# Mutants of a minibinder against GreA

The binder covered a patch of strands, loops and the start of a helix on GreA, a transcription elongation factor from Bacillales. Aromatic and aliphatic side chains shared this surface with several acidic ones. The 89-residue helical minibinder lay with its second helix across the patch and its other helices reaching the surrounding residues.

Target sequence: MANKEDEIILTPEGYAQLDEELKELKTVKRKELAERLKVAISYGDLKENSEYHSAKDDQAFMETRIKQLENMMKYARVVSADSLDVTSVSVGSLVVLNDIEFSEKVEYRIVSPAEADVDQNKISYESPLGKELLGKKSGSVIKVDAPAGVIEYELLEIRLA

Starting binder sequence: RRLSLYEQYLRAYERVRERFERGEIDDAALERAGDYAVRAAAVYIVGSEEVDGNLYLAKRLLEEKRRREALDVIGRVFDQLRRLNEAAR

Backbone model:
Amino acid sequence: MANKEDEIILTPEGYAQLDEELKELKTVKRKELAERLKVAISYGDLKENSEYHSAKDDQAFMETRIKQLENMMKYARVVSADSLDVTSVSVGSLVVLNDIEFSEKVEYRIVSPAEADVDQNKISYESPLGKELLGKKSGSVIKVDAPAGVIEYELLEIRLA
Amino acid sequence: RRLSLYEQYLRAYERVRERFERGEIDDAALERAGDYAVRAAAVYIVGSEEVDGNLYLAKRLLEEKRRREALDVIGRVFDQLRRLNEAAR
């Protein structure tokens, strides 16, 4: 059993959320991208075909995401929410961060892309911030590589509530 | 009720813009308005080349002291982020 820094602690609900995303990518999104590629190829001249290259890039992103999800689920340790001591960020976690530059506390809940809602401070584990938080422990400095700069947060607290 | 962080950042940007429209020149506040937009963008579920491009453009416009243009671009970023959130749901 892998027992290193790659282990991800998930609730049953968090595991189900990752499984649902993986299922959608492997069935719906893969088919949609295959159709985009088919259409782009019909235009010919693949070297100069920007739609073909865009679709190929999207396919590579999707296949990378599929591998990431498979790896997360392979190394997931599913425990009941009542037994989780919230030592690391997982899907479903509420995180309290210090925005270091602003010296302000901010709170986000990490959710699946389907549940993301910025109006409720629910951020996807695919977002720039959410993906950096997954698996991290309290006390970590989180660096988000954003356009025009790096944003730094300190991870203060992890809750599952 | 309680405002989301997106709404808090948007309102903070709107306050900076209102002060600018009244004739106040405060470049530190204008830079913070760009920082609000960068933070709002960091929590969206998908990246957008258009949003990223506008964030870079806003930074450049602020460096060149093209203040009104920078504020217009920052406003567009917030509008873009709202639409992306709605499209993802």
């Amino acid at each position: 059993m892998a027992n290193k820094e790659d282990e991800i602690i998930l609730t049953p609900e968090g595991y189900a959320q990752l499984d649902e995303e993986l299922k959608e990518l492997k069935t719906v999104k893969r088919k949609e991208l295959a159709e985009r590629l088919k259409v782009a190829i019909s235009y010919g001249d693949l070297k100069e075909n920007s739609e073909y290259h865009s679709a190929k890039d999207d396919q590579a992103f999707m296949e990378t995401r599929i591998k990431q999800l498979e790896n997360m689920m392979k190394y997931a340790r599913v425990v009941s929410a009542d037994s989780l001591d919230v030592t690391s960020v997982s899907v479903g976690s509420l995180v309290v961060l210090n925005d270091i530059e602003f010296s302000e506390k901010v709170e986000y809940r990490i959710v699946s892309p389907a549940e993301a809602d910025v109006d409720q401070n629910k951020i996807s584990y695919e977002s720039p911030l959410g993906k950096e938080l997954l698996g991290k422990k309290s006390g970590s400095v989180i660096k988000v590589d954003a356009p025009a700069g790096v944003i730094e947060y300190e991870l203060l607290e992890i809750r599952l509530a | 009720r309680r405002l989301s962080l997106y709404e808090q950042y948007l309102r903070a940007y709107e306050r900076v813009r209102e002060r600018f429209e009244r004739g106040e020149i405060d470049d530190a506040a204008l830079e913070r308005a760009g920082d609000y937009a960068v933070r709002a963008a960091a929590v969206y579920i998908v990246g957008s080349e258009e949003v990223d491009g506008n964030l870079y453009l806003a930074k450049r416009l602020l460096e060149e002291k093209r203040r009104r243009e920078a504020l217009d671009v920052i406003g567009r970023v917030f509008d873009q982020l709202r639409r992306l959130n709605e499209a993802a749901r």

Every structure and outcome here came from a computed picture of the interface, and nothing was measured at the bench. Each mutant was made from the running best, initially the starting design, and all mutations were in the binder.

1. The L55W mutant was predicted to bind GreA far worse than the running best. Binder L55, in helix 3, had rested against P147 in a target loop. With tryptophan there, the binder could not be placed reliably, leaving no new contacts to interpret. The large indole may have been hard to fit beside the loop. The starting design remained the running best.

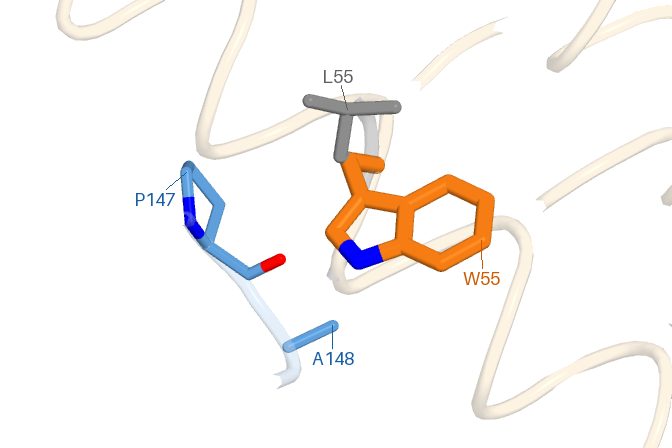
L55W laid onto the earlier design's pose near target P147 and A148, with the old side chain gray, the new one orange and target residues blue. Here and below, any dashes link polar atoms that lie close in one sampled model; the description keeps to bonds found in a majority of the models.

2. Between the running best and the L5T mutant, the better predicted binder was the mutant, by a wide margin. Binder L5, in helix 1, had touched target V106 and Y108 and made a backbone hydrogen bond to target N121. Threonine gave up the V106 contact, kept the others and added a hydrogen bond to N121. A short side chain with a hydroxyl probably suited this partly polar site better than leucine. L5T was carried forward.

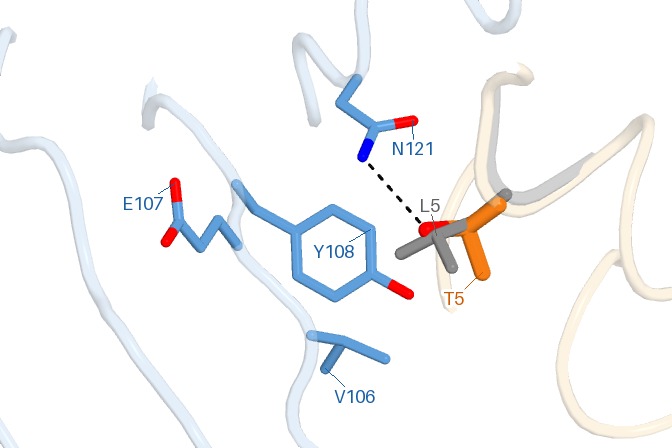
L5T with target V106, E107, Y108 and N121.

3. R39K, I45V and N85I together were likely a large setback. In helix 2, binder K39 kept the arginine's salt bridges to target D99 and E101, while loop position 45 only grazed the target before and after. In helix 4, binder I85 still touched target V118 but, lacking an amide, lost the hydrogen bond to its backbone. Binder V43 also lost contact with target I123. These losses may have mattered, but no single mutation could be blamed, and none was kept.

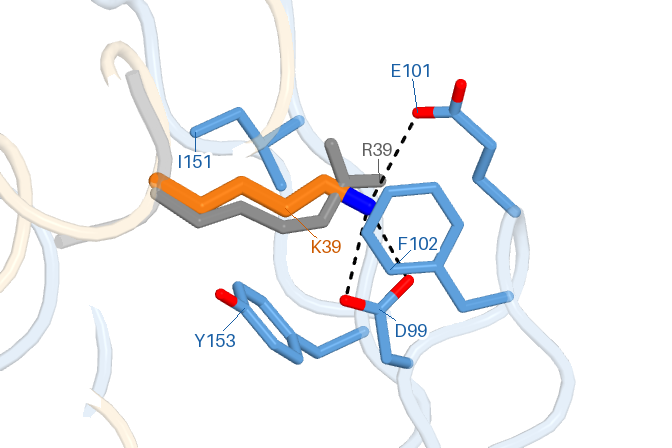
R39K with target D99, E101, F102, I151 and Y153.

4. The binder with L55M was a predicted hit comparable to the running best. Methionine lay against target P147 as leucine had, suggesting that a flexible nonpolar chain of similar size could cover the proline ring equally well. Leucine was retained.

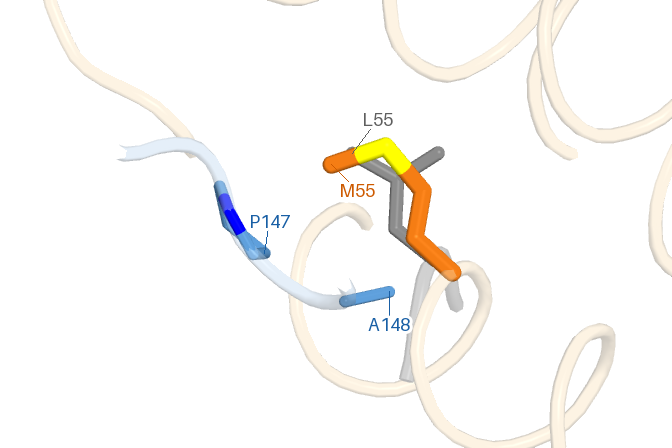
L55M beside target P147 and A148.

5. The R39W mutant was computed to be a far worse binder of GreA than the running best. Binder R39 had paired with target D99 and E101 while lying against target F102 and I151. The mutant gave no trustworthy binding arrangement. Arginine offers a hydrocarbon stem to nonpolar neighbours and a positive tip to carboxylates, so the bulky, neutral tryptophan plausibly mismatched the site in both shape and charge. Arginine stayed.

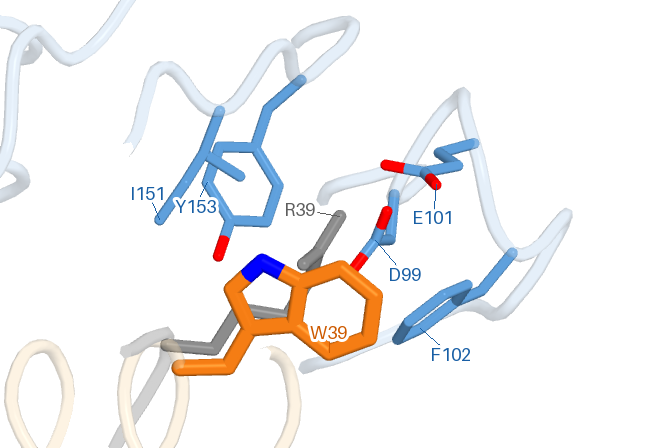
R39W laid onto the earlier design's pose, with target D99, E101, F102, I151 and Y153.

6. Of the running best and its L55W mutant, now in the T5 background, the running best was the better predicted binder. This time the complex could be modelled: binder W55 touched target P147 as leucine had, and binder S4 gained a hydrogen bond to the backbone of target V118. These contacts did not explain the decline, although tryptophan had now been unfavourable in both backgrounds. It was not kept.

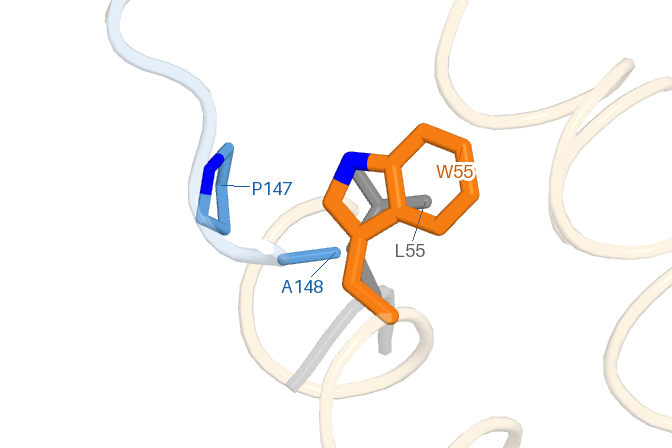
L55W next to target P147 and A148.

7. The combination of R32V, A42S and L55R was likely a major setback. In helix 2, binder R32 had leaned on target F102, and binder A42 had shared a backbone-to-backbone hydrogen bond with target L129. Binder L55 had covered target P147. The mutant's position on GreA was too uncertain to read. Serine might have crowded the close backbone approach, or the other mutations might have spoiled the packing, but their effects could not be separated. All were dropped.

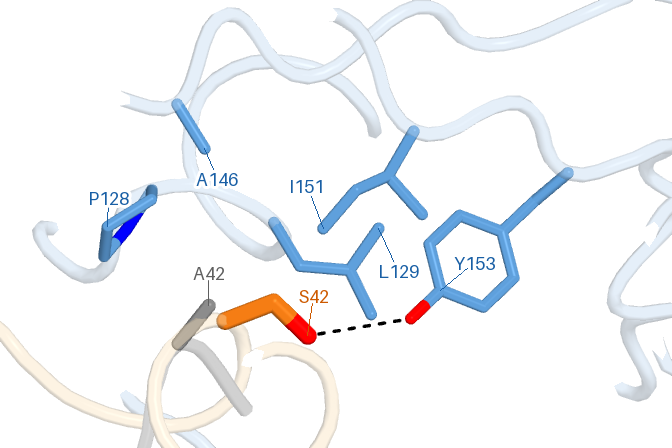
A42S with target P128, L129, A146, I151 and Y153.

8. With R39W, V43K and D52P, the binder was a far weaker predicted hit than the running best. Binder R39 had supplied salt bridges, V43 in helix 2 had sat against target Y108, I123 and L129, and binder D52 had touched target P147. No dependable complex emerged. R39W had been very damaging alone and might have sufficed here. A charge among nonpolar residues and a proline in helix 3 were further possible costs. The running best was unchanged.

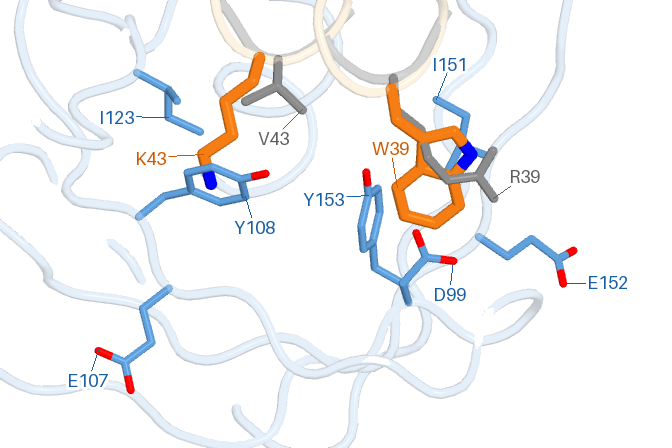
R39W and V43K laid onto the earlier design's pose, with target residues including D99, Y108, I123, I151 and Y153.

9. Against GreA, the V43A mutant was a better predicted binder than the running best. Alanine kept the contact with target Y108, gave up those with target I123 and L129, and gained a backbone hydrogen bond to target S127. Elsewhere, binder S4 gained a hydrogen bond to the backbone of target V118 and binder N85 reached target D117, while binder T5 lost its added hydrogen bond to target N121. Removing valine's branches may have let the main chain settle closer, and alanine also favours helices. V43A joined L5T in the running best.

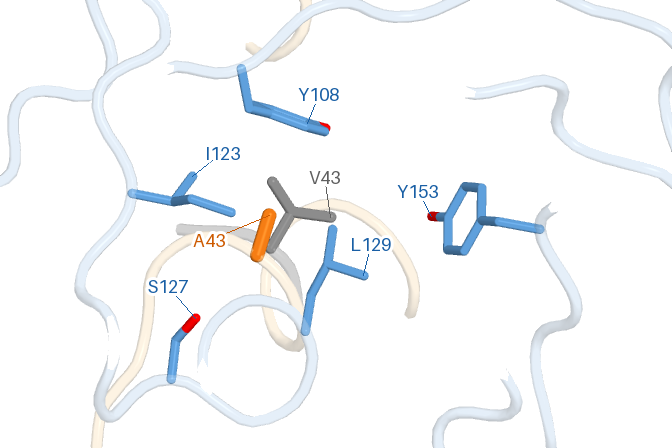
V43A with target Y108, I123, S127, L129 and Y153.

10. Of the running best and the V38Q mutant, neither was predicted to be the better binder. Binder V38, in helix 2, had touched only target I151. The longer glutamine also reached target A146 and A148 and hydrogen-bonded to the latter's backbone. However, binder Y56 lost contact with target P147 and A148, and binder Y44 lost a hydrogen bond to target N121. Gains and losses may have cancelled, and the running best stood.

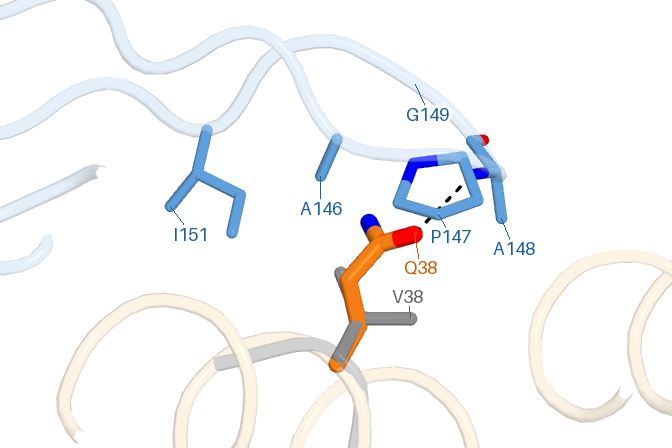
V38Q with target A146, P147, A148, G149 and I151.

11. I45V was likely a wash. Both side chains merely brushed target S127 and P128 from a binder loop, so shortening this one by a carbon probably removed little useful surface. Binder R32 lost a salt bridge to target E104 without an evident penalty. The running best still carried isoleucine.

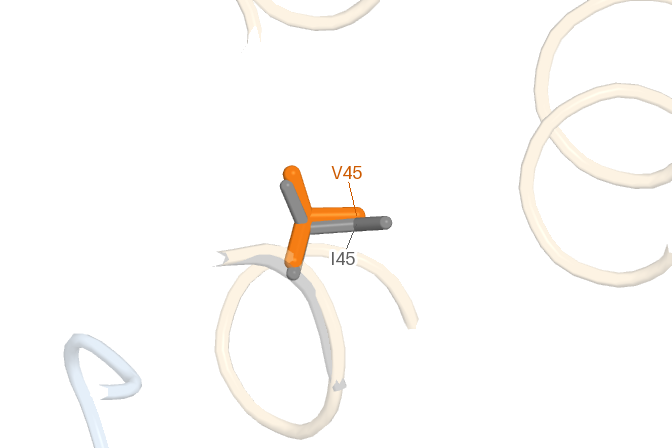
I45V, with no target residue close enough to be drawn.

12. The binder with A43G was a weaker predicted hit than the running best. Glycine lost alanine's contact with target Y108 and its hydrogen bond to target S127, and only skimmed target I123 and S127. Neighbouring binder Y44 lost its contacts with target Y108, I123 and N121. A restored hydrogen bond from binder T5 to target N121 and contact between binder I45 and target A116 apparently did not compensate. The methyl group probably both filled space and steadied the helix, and alanine stayed.

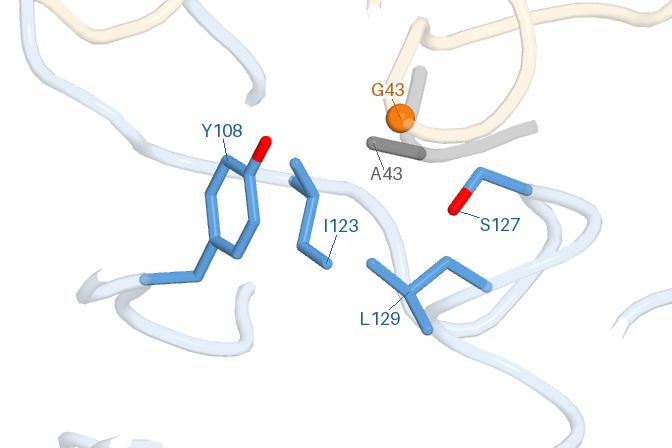
A43G with target Y108, I123, S127 and L129.

13. The mutant with T5Y, A43D and K59L was expected to bind GreA far worse than the running best. Binder T5 and A43 had both touched target Y108 and made backbone hydrogen bonds, while binder K59, in helix 3, had rested on target A148. The mutant could not be positioned with any certainty. A large ring at position 5 or a buried carboxylate at 43 were plausible causes, but none of these mutations was tested alone. The set was discarded.

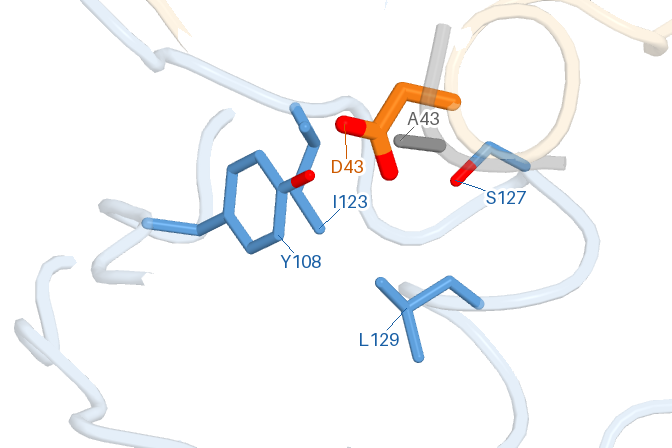
A43D laid onto the earlier design's pose, with target Y108, I123, S127 and L129.

14. Between the running best and the N85S mutant, the prediction favoured neither. Serine preserved asparagine's contact with target V118 and the hydrogen bond to its backbone, but no longer touched target D117. Binder R89 picked up contact with that aspartate, and binder T5 with target V106. A hydroxyl seemed able to replace the amide as a hydrogen-bond donor. Asparagine was retained.

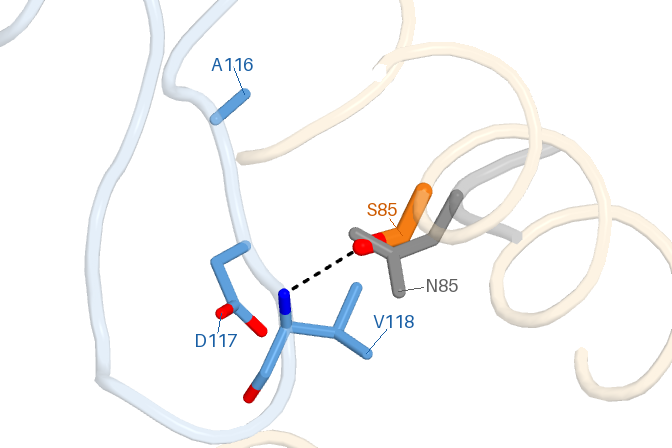
N85S with target A116, D117 and V118.

15. D35A, V38Q and I45V together were likely an improvement. Binder D35, in helix 2, had held a negative charge close to target E101, and alanine removed it while keeping contact with target F102. Binder Q38 extended valine's contact with target I151 to A146 and A148, and hydrogen-bonded to the backbones of target A148 and G149. Binder position 45 remained peripheral, and Y44 and Y56 lost the same contacts as with V38Q alone. Because V38Q and I45V had each been neutral, relief of charge repulsion was a reasonable explanation, but D35A was never isolated and the mutations may have cooperated. All three were carried forward.

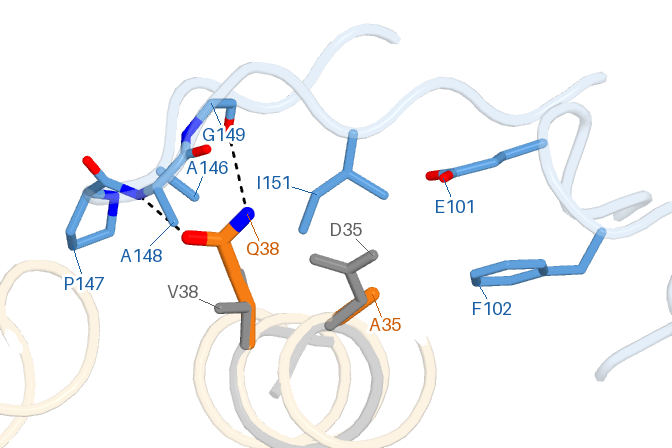
V38Q and D35A with target E101, F102, A146, P147, A148, G149 and I151.

The best design overall was mutant 15, carrying L5T, D35A, V38Q, V43A and I45V. It was predicted to bind far better than the start, and its interface was modelled with confidence.

Final binder sequence: RRLSTYEQYLRAYERVRERFERGEIDDAALERAGAYAQRAAAAYVVGSEEVDGNLYLAKRLLEEKRRREALDVIGRVFDQLRRLNEAAR

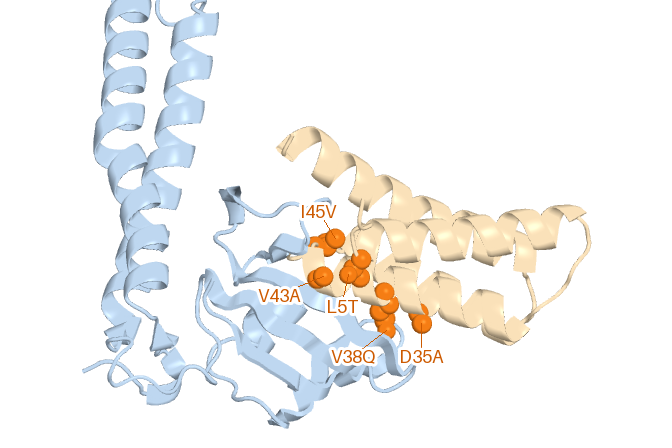
The whole final complex, with the target pale blue, the binder pale orange and side chains that differ from the start as orange spheres.

On this surface of GreA, the predictions favoured an interface centred on binder helix 2. Arginine at binder position 39 joined salt bridges to target D99 and E101 with packing against target F102 and I151. Binder A42 and A43 made backbone hydrogen bonds to target L129 and S127, and alanine at 43 outperformed both valine and glycine. In helix 1, threonine at 5 was strongly preferred to leucine beside target Y108 and N121. An uncharged residue at binder 35 and glutamine at 38 were favoured as part of a combination.

The edges of the binder allowed some choice: leucine or methionine at 55, asparagine or serine as a donor at 85, and isoleucine or valine at 45. The predictions argued against tryptophan at binder 39 or 55 and glycine at 43. Less certainly, since the evidence came from combined mutations, they also argued against a charge at 43 and an acidic side chain facing target E101.